Scientist: An exposed phenylalanine sits on a strand of Shufflon protein B, our target, within the site that a nanobody is modelled to cover.

The target sequence is: MKCQSGRWQKVGEGDVQVVSVTAEAWRFPSATAWCPAGKKVTGGGANCFTPGGSIWLVHSTPAGDNGWVATCDTTQNKYASIIVHALCR

The starting nanobody is: QWQLVESGGGLVQAGGSLRLSCTASGFTFRITYMGWYRQTAGNEREWVAFISSRGYAEYADSVKGRFTISRDNAKNTVYLQMNSLKPEDTAVYYCAAVVVRGYSFETYWGQGTPVTVSS

A model of the two together, with the target as the first chain:
Amino acid sequence: MKCQSGRWQKVGEGDVQVVSVTAEAWRFPSATAWCPAGKKVTGGGANCFTPGGSIWLVHSTPAGDNGWVATCDTTQNKYASIIVHALCR
Amino acid sequence: QWQLVESGGGLVQAGGSLRLSCTASGFTFRITYMGWYRQTAGNEREWVAFISSRGYAEYADSVKGRFTISRDNAKNTVYLQMNSLKPEDTAVYYCAAVVVRGYSFETYWGQGTPVTVSS
């Protein structure tokens, strides 16, 4: 905010929208959640699931400035699912 | 309110067969997986078989080749065909449904159907 003009500019305003995408694959489910037009990614995460076994989140990072990409790994040949979340503002 | 209704359990002699079914109703979220766990007295619940909404099936090693899971997506029903039953298969069999809810996978359980395999 600049005091010279006598105006205050809001910081961090605007609706936060969570975009979620699911994917399934053998061993390495992976997906990218993309923000809607006009919004930028401000955070993200993922959740991994496989029936009857262990699974690890092995990759989770911004995809450019408007998405979030993540990957899970079952470390064996098992069917698994991922949900990727992008927090968009 | 959601329900998971199992049927088909009972008493059978070793070497025999049973077919379990489980119908899901009242779920407001898409069911991603359906399947079966079992529990014996004094032990933790163990997974038996799961099938994805796309039809991909997986089995515990102890039942591979003897049990077959199938799914009728139109009826939200899963079936477990149990062949060549052994006394070790004696357990309460619980239907499970896995849904995506909010930000996570959530597992919902049926009431269980007892299976007894006599020697």

How do they meet?

Colleague: Structures and binding effects alike are computed here, not measured. Numbering is sequential along each chain, with no antibody scheme. That phenylalanine is target F49, contacted by binder Y33 in CDR1 and by binder V98 and F105 in CDR3. The binder's CDR2 lies against target W26, P51, K78 and Y79. Each variant is compared with the incumbent, the best design so far.

Scientist: Would F105->S, in the binder's CDR3, count as affinity maturation?

Colleague: No, it erodes predicted affinity severely. The phenylalanine rests against target N47, C48, F49, S81, I82 and I83. The serine variant cannot be placed reliably, so its contacts are unknown, but a small polar group presumably cannot cover that largely nonpolar patch.

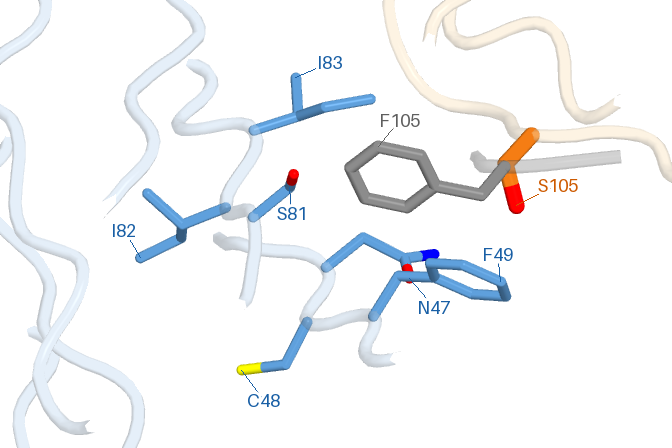
F105->S is overlaid on the earlier pose near target F49, S81 and I83, with the old side chain gray, the new one orange and target residues blue. Here and below, any dashes link polar atoms that lie close in one sampled model; the discussion ignores those that don't recur across predictions.

Scientist: How do you rate V100->I, also in CDR3?

Colleague: Neutral for predicted binding, most likely. Both side chains touch target I83, and the extra carbon finds no new partner. The starting design remains the incumbent.

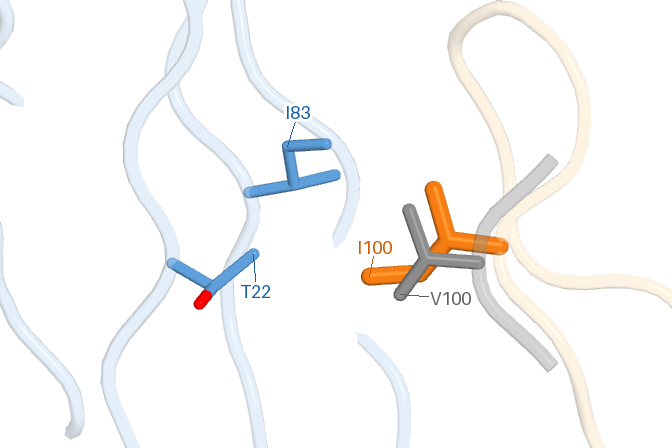
V100->I is shown with target T22 and I83.

Scientist: With Y33->L in CDR1, would the binder hold on more firmly?

Colleague: No, less firmly, by prediction. Leucine keeps the tyrosine's contacts with target F49, P51 and Y79 but cannot make its hydrogen bond to target S81. Binder F50 now reaches target F49, apparently too little to make up for the lost ring and bond.

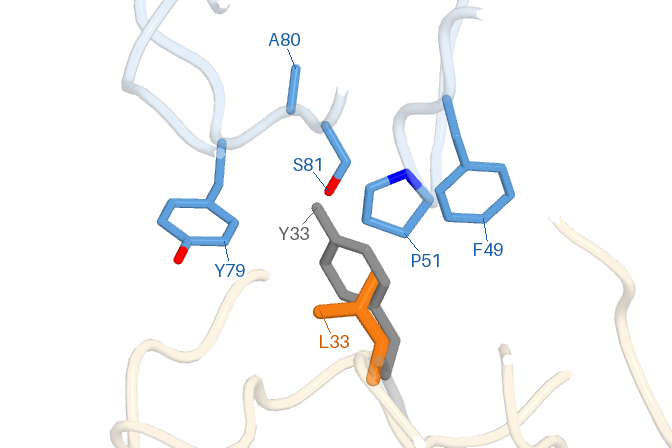
Y33->L is shown with target F49, P51, Y79 and S81.

Scientist: Would Y56->N, in CDR2, make it bind any differently?

Colleague: Yes, more strongly in the model. Tyrosine lies against target W26 and Y79, whereas asparagine leaves W26, keeps Y79 and hydrogen-bonds to target E24. Binder S52 also trades its contact with target Y79 for a hydrogen bond to E24, and binder R54 settles against the same glutamate. This polar cluster seems to outweigh the loss of the salt bridge between binder E58 and target K78. The variant becomes the incumbent.

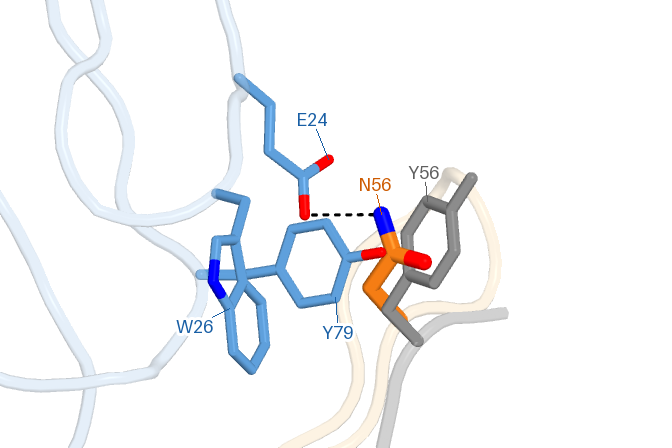
Y56->N is shown with target E24, W26 and Y79.

Scientist: On that background, does V100->I mature affinity?

Colleague: Yes, predicted affinity rises, and the mutation is carried forward. Isoleucine touches target I83 just as valine does, so the contacts don't explain why it helps now. A mutation that is neutral on one background can fare differently on another.

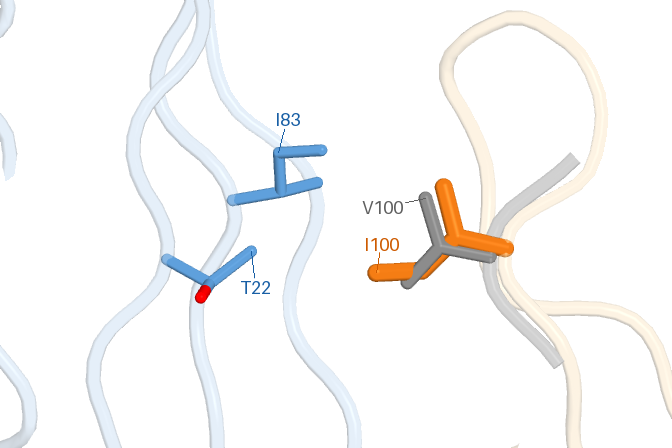
V100->I is shown on the new background with target T22 and I83.

Scientist: What is your rating of Y33->V?

Colleague: Very harmful to predicted binding. In the incumbent, tyrosine meets target F49 and P51 and hydrogen-bonds to target S81. Valine only grazes F49, probably because it is too short to span the gap. Binder F50 picks up target F49, but binder R54 and N56 lose their packing against target E24, and binder E58 leaves target P51.

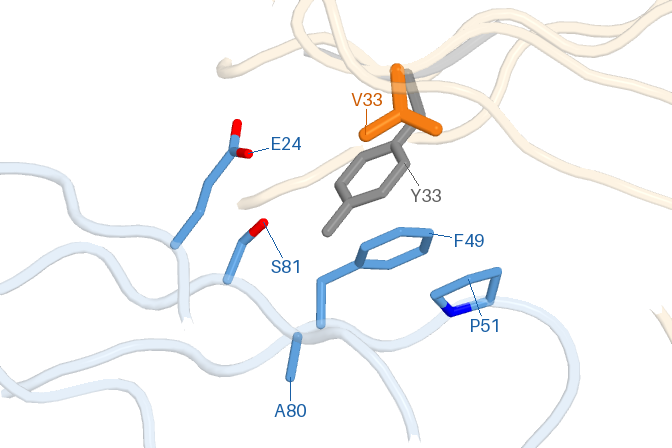
Y33->V is shown with target E24, F49, P51 and S81.

Scientist: Would R54->N, in CDR2, give a firmer hold?

Colleague: No, the modelled hold is about as firm as before. Arginine leans on target E24, while asparagine hydrogen-bonds to it, which suggests that a positive charge is not essential here. The incumbent keeps arginine.

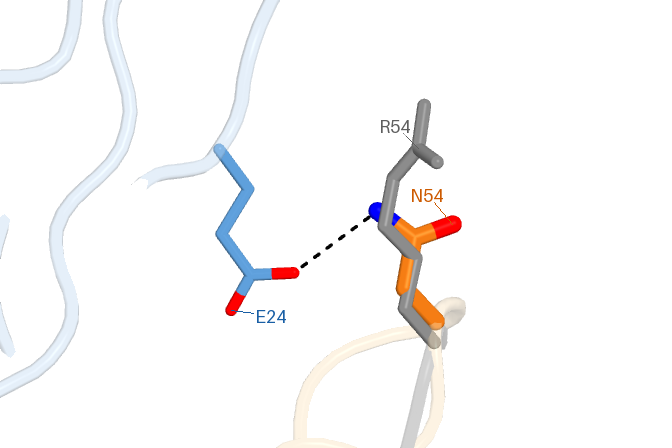
R54->N is shown with target E24.

Scientist: Does S52->P, in the same loop, change binding?

Colleague: Yes, it is predicted to be far weaker. Serine hydrogen-bonds to target E24, but proline has no donor and lies against target Y79 instead. Binder Y33 and E58 also gain packing on Y79, while binder R54 and N56 both lose E24. The polar cluster comes apart, perhaps partly because proline constrains the backbone.

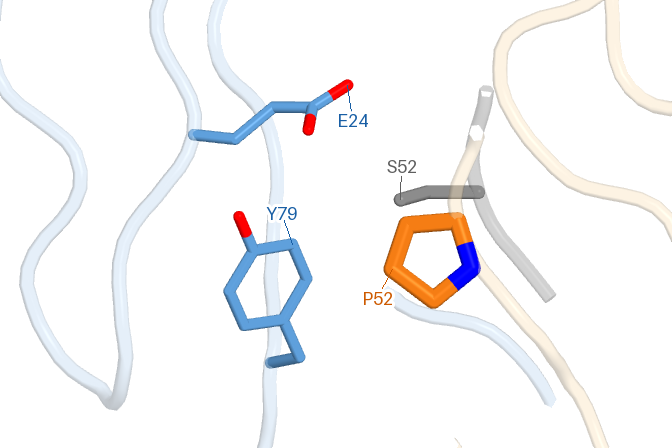
S52->P is shown with target E24 and Y79.

Scientist: Is F50->Y, also in CDR2, an affinity-maturing mutation?

Colleague: No, it erodes computed affinity. Either ring sits against target P51, though binder E58 loses its own contact with that proline. The added hydroxyl may be awkward to accommodate, but the contacts don't establish that.

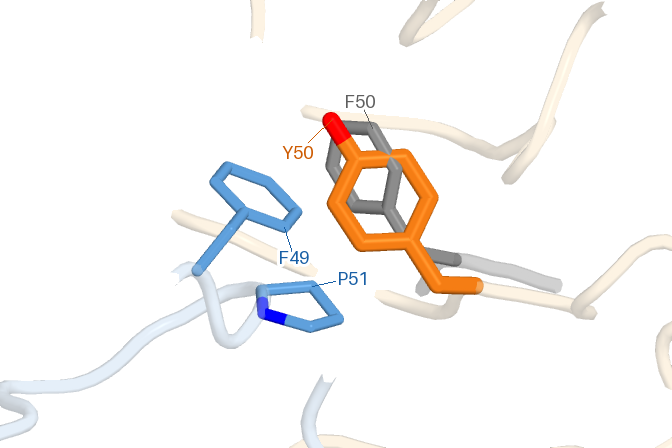
F50->Y is shown with target F49 and P51.

Scientist: How would you rate R54->K?

Colleague: Most likely neutral, the model says. Lysine rests against target E24 as arginine does, and both are long, flexible and positive, which plausibly makes them interchangeable beside a glutamate. The incumbent stands.

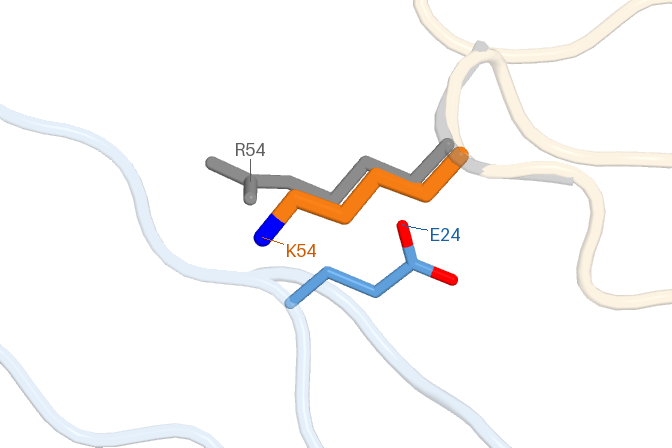
R54->K is shown with target E24.

Scientist: Would the binder grip more firmly with R54->Y?

Colleague: No, it is expected to grip less firmly. Tyrosine still touches target E24, and binder Y33 gains a hydrogen bond to that residue, while binder E58 loses target P51. Since asparagine and lysine are tolerated, a bulky, rigid ring is a likelier problem than the missing charge.

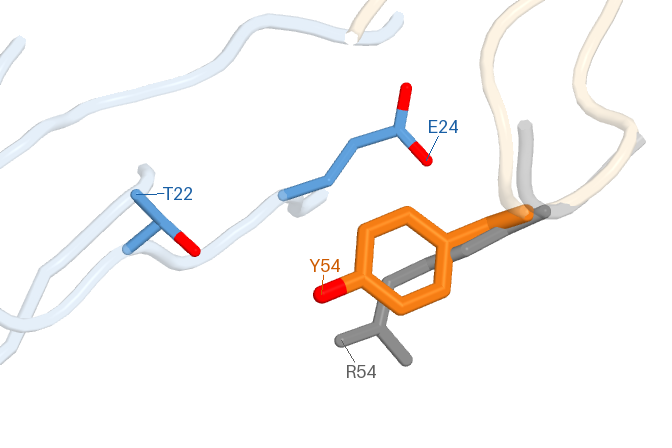
R54->Y is shown with target T22 and E24.

Scientist: Back in CDR3, would F105->W bind differently from the incumbent?

Colleague: Yes, more weakly, by prediction. Tryptophan covers the same target residues, including F49 and I83, but the backbone hydrogen bond that the incumbent has between binder F105 and target N47 is gone. The larger ring may nudge the backbone out of position.

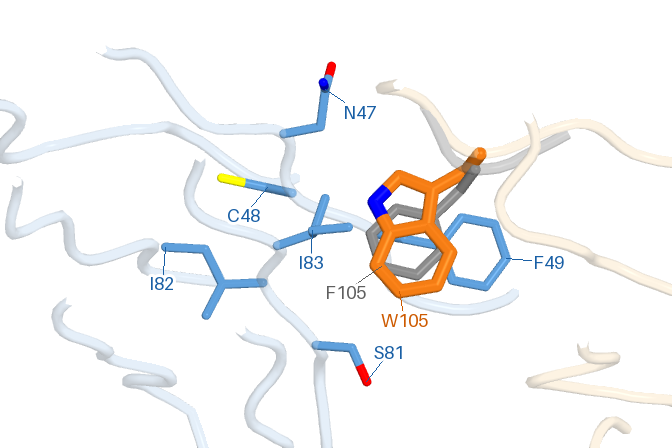
F105->W is shown with target N47, F49, S81 and I83.

Scientist: Would N56->F qualify as affinity maturation?

Colleague: No, modelled affinity falls. Phenylalanine keeps target Y79 but loses target E24, as do binder S52 and R54. Binder E58 regains its salt bridge to target K78 and swaps packing on target P51 for Y79. With both tyrosine and phenylalanine trailing asparagine, the E24 cluster looks more valuable than that salt bridge.

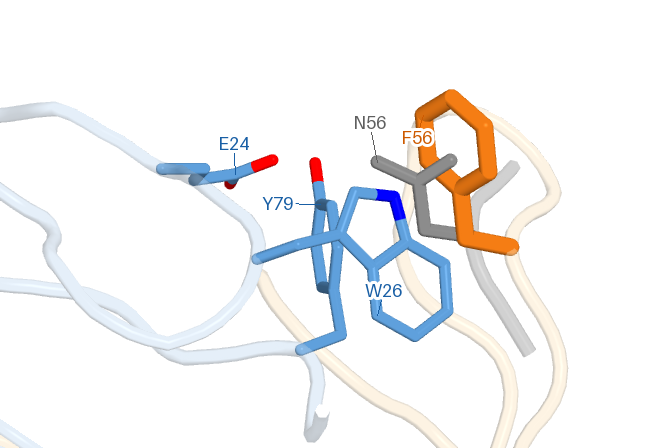
N56->F is shown with target E24, W26 and Y79.

Scientist: Rate F105->I for me.

Colleague: Very harmful, according to the prediction. The ring's contacts around target F49 and I83 give way to a pose too uncertain to interpret. Isoleucine is nonpolar but branched, so hydrophobicity without a flat ring appears insufficient.

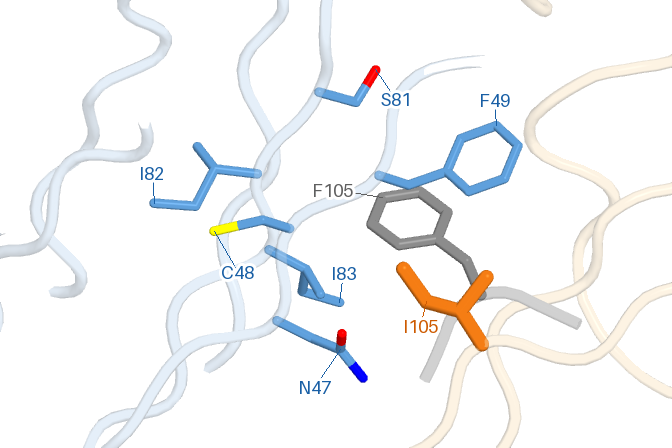
F105->I is shown with target N47, F49, I82 and I83.

Scientist: With Y33->W, would the target be held more firmly?

Colleague: Yes, more firmly in the model. Tryptophan preserves the contacts with target F49 and P51 and the hydrogen bond to target S81, and it reaches target Y79, which the tyrosine no longer touches on this background. Its broad ring with an NH donor probably supplies what leucine and valine lack. This variant is the new incumbent.

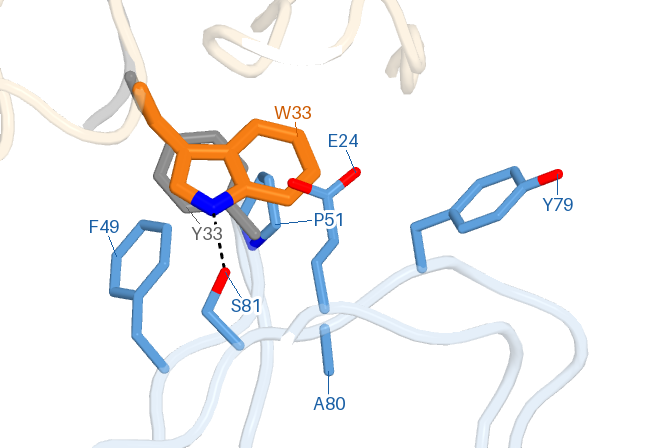
Y33->W is shown with target F49, P51, Y79 and S81.

Scientist: Does F105->R make any difference to binding?

Colleague: Yes, computed binding is much weaker. Arginine hydrogen-bonds to target N47 and touches target F49, but gives up target C48, S81, I82 and I83. A charged group seems a poor substitute for a ring on this surface.

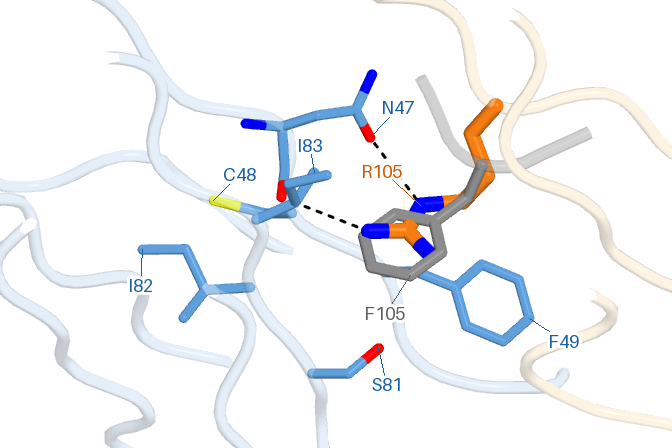
F105->R is shown with target N47, C48, F49 and I83.

Scientist: Would Y103->W, in CDR3, mature affinity?

Colleague: No, predicted affinity stays flat. Both residues lie against target V18 and H85 and make a backbone hydrogen bond to H85. Tryptophan adds target L87, and binder S104 gains contact with target N47, with no evident benefit. Tyrosine stays.

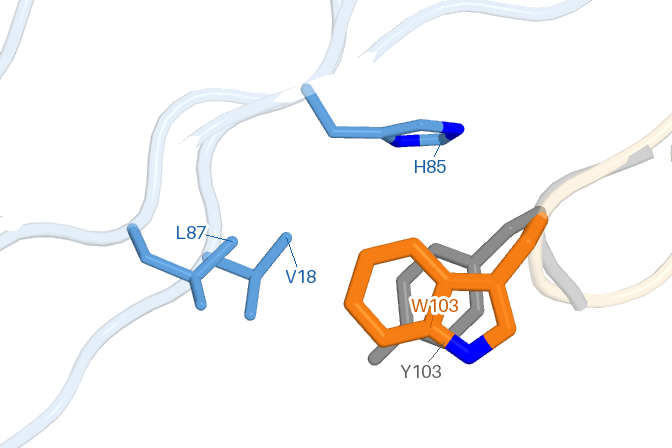
Y103->W is shown with target V18, H85 and L87.

Scientist: How does the neighbouring S104->L rate?

Colleague: Neutral in the model, most likely. Serine only brushes target N47, whereas leucine rests against it. Nonpolar contact with a polar amide may simply be worth little, and the incumbent is unchanged.

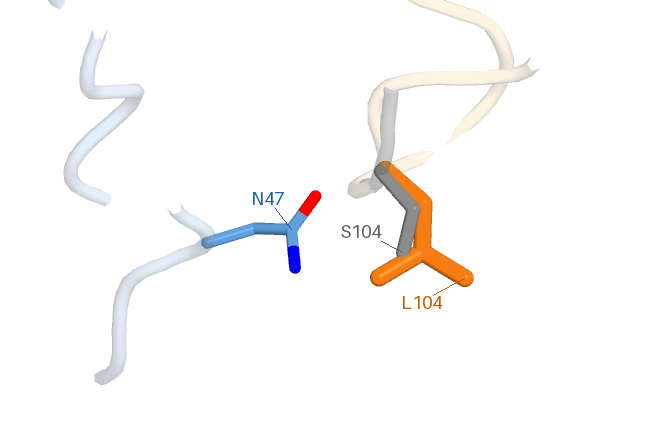
S104->L is shown with target N47.

Scientist: Would F105->Q tighten the binder's hold?

Colleague: No, the predicted hold is far looser. Glutamine touches and hydrogen-bonds to target N47 but abandons the rest of the patch that phenylalanine covers. Binder W33 gains target A80, which doesn't rescue it. As with arginine, a polar bond apparently cannot replace the ring's packing.

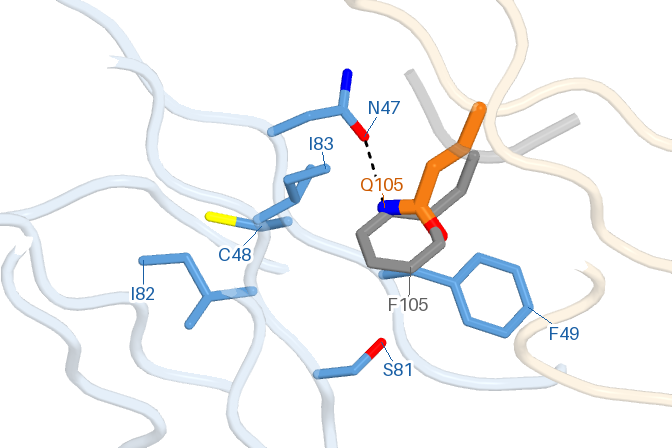
F105->Q is shown with target N47, F49, S81 and I83.

Scientist: Which design comes out best overall?

Colleague: The one carrying Y33->W + Y56->N + V100->I, which is predicted to bind far better than the start. Its interface is modelled with confidence and also includes a hydrogen bond from binder R30 to target T22.

Its sequence is: QWQLVESGGGLVQAGGSLRLSCTASGFTFRITWMGWYRQTAGNEREWVAFISSRGNAEYADSVKGRFTISRDNAKNTVYLQMNSLKPEDTAVYYCAAVVIRGYSFETYWGQGTPVTVSS

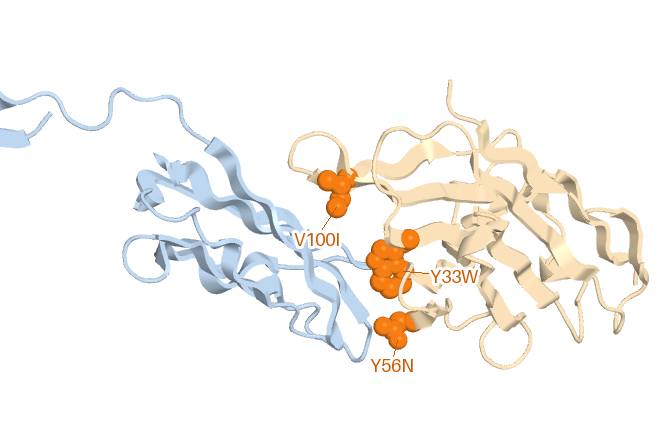
The whole final complex shows the target in pale blue and the binder in pale orange, with side chains that differ from the start as orange spheres.

Scientist: So what does this target want from a binder?

Colleague: The predictions favor aromatic rings around target F49. At binder position 105 that means phenylalanine: tryptophan does worse, and serine, isoleucine, arginine and glutamine do far worse. At binder position 33 they favor a large ring that can hydrogen-bond to target S81, with tryptophan ahead of tyrosine and the aliphatic side chains behind.

Around target E24, they favor small hydrogen-bonding residues, binder S52 and N56, with arginine, lysine or asparagine at 54. Against target I83, isoleucine at binder position 100 helps, though only in the variant that already has N56. Extra bulk at binder positions 103 and 104 brings no predicted gain. In CDR2, the choices to avoid are tyrosine at 50 or 54, proline at 52, and phenylalanine or tyrosine at 56.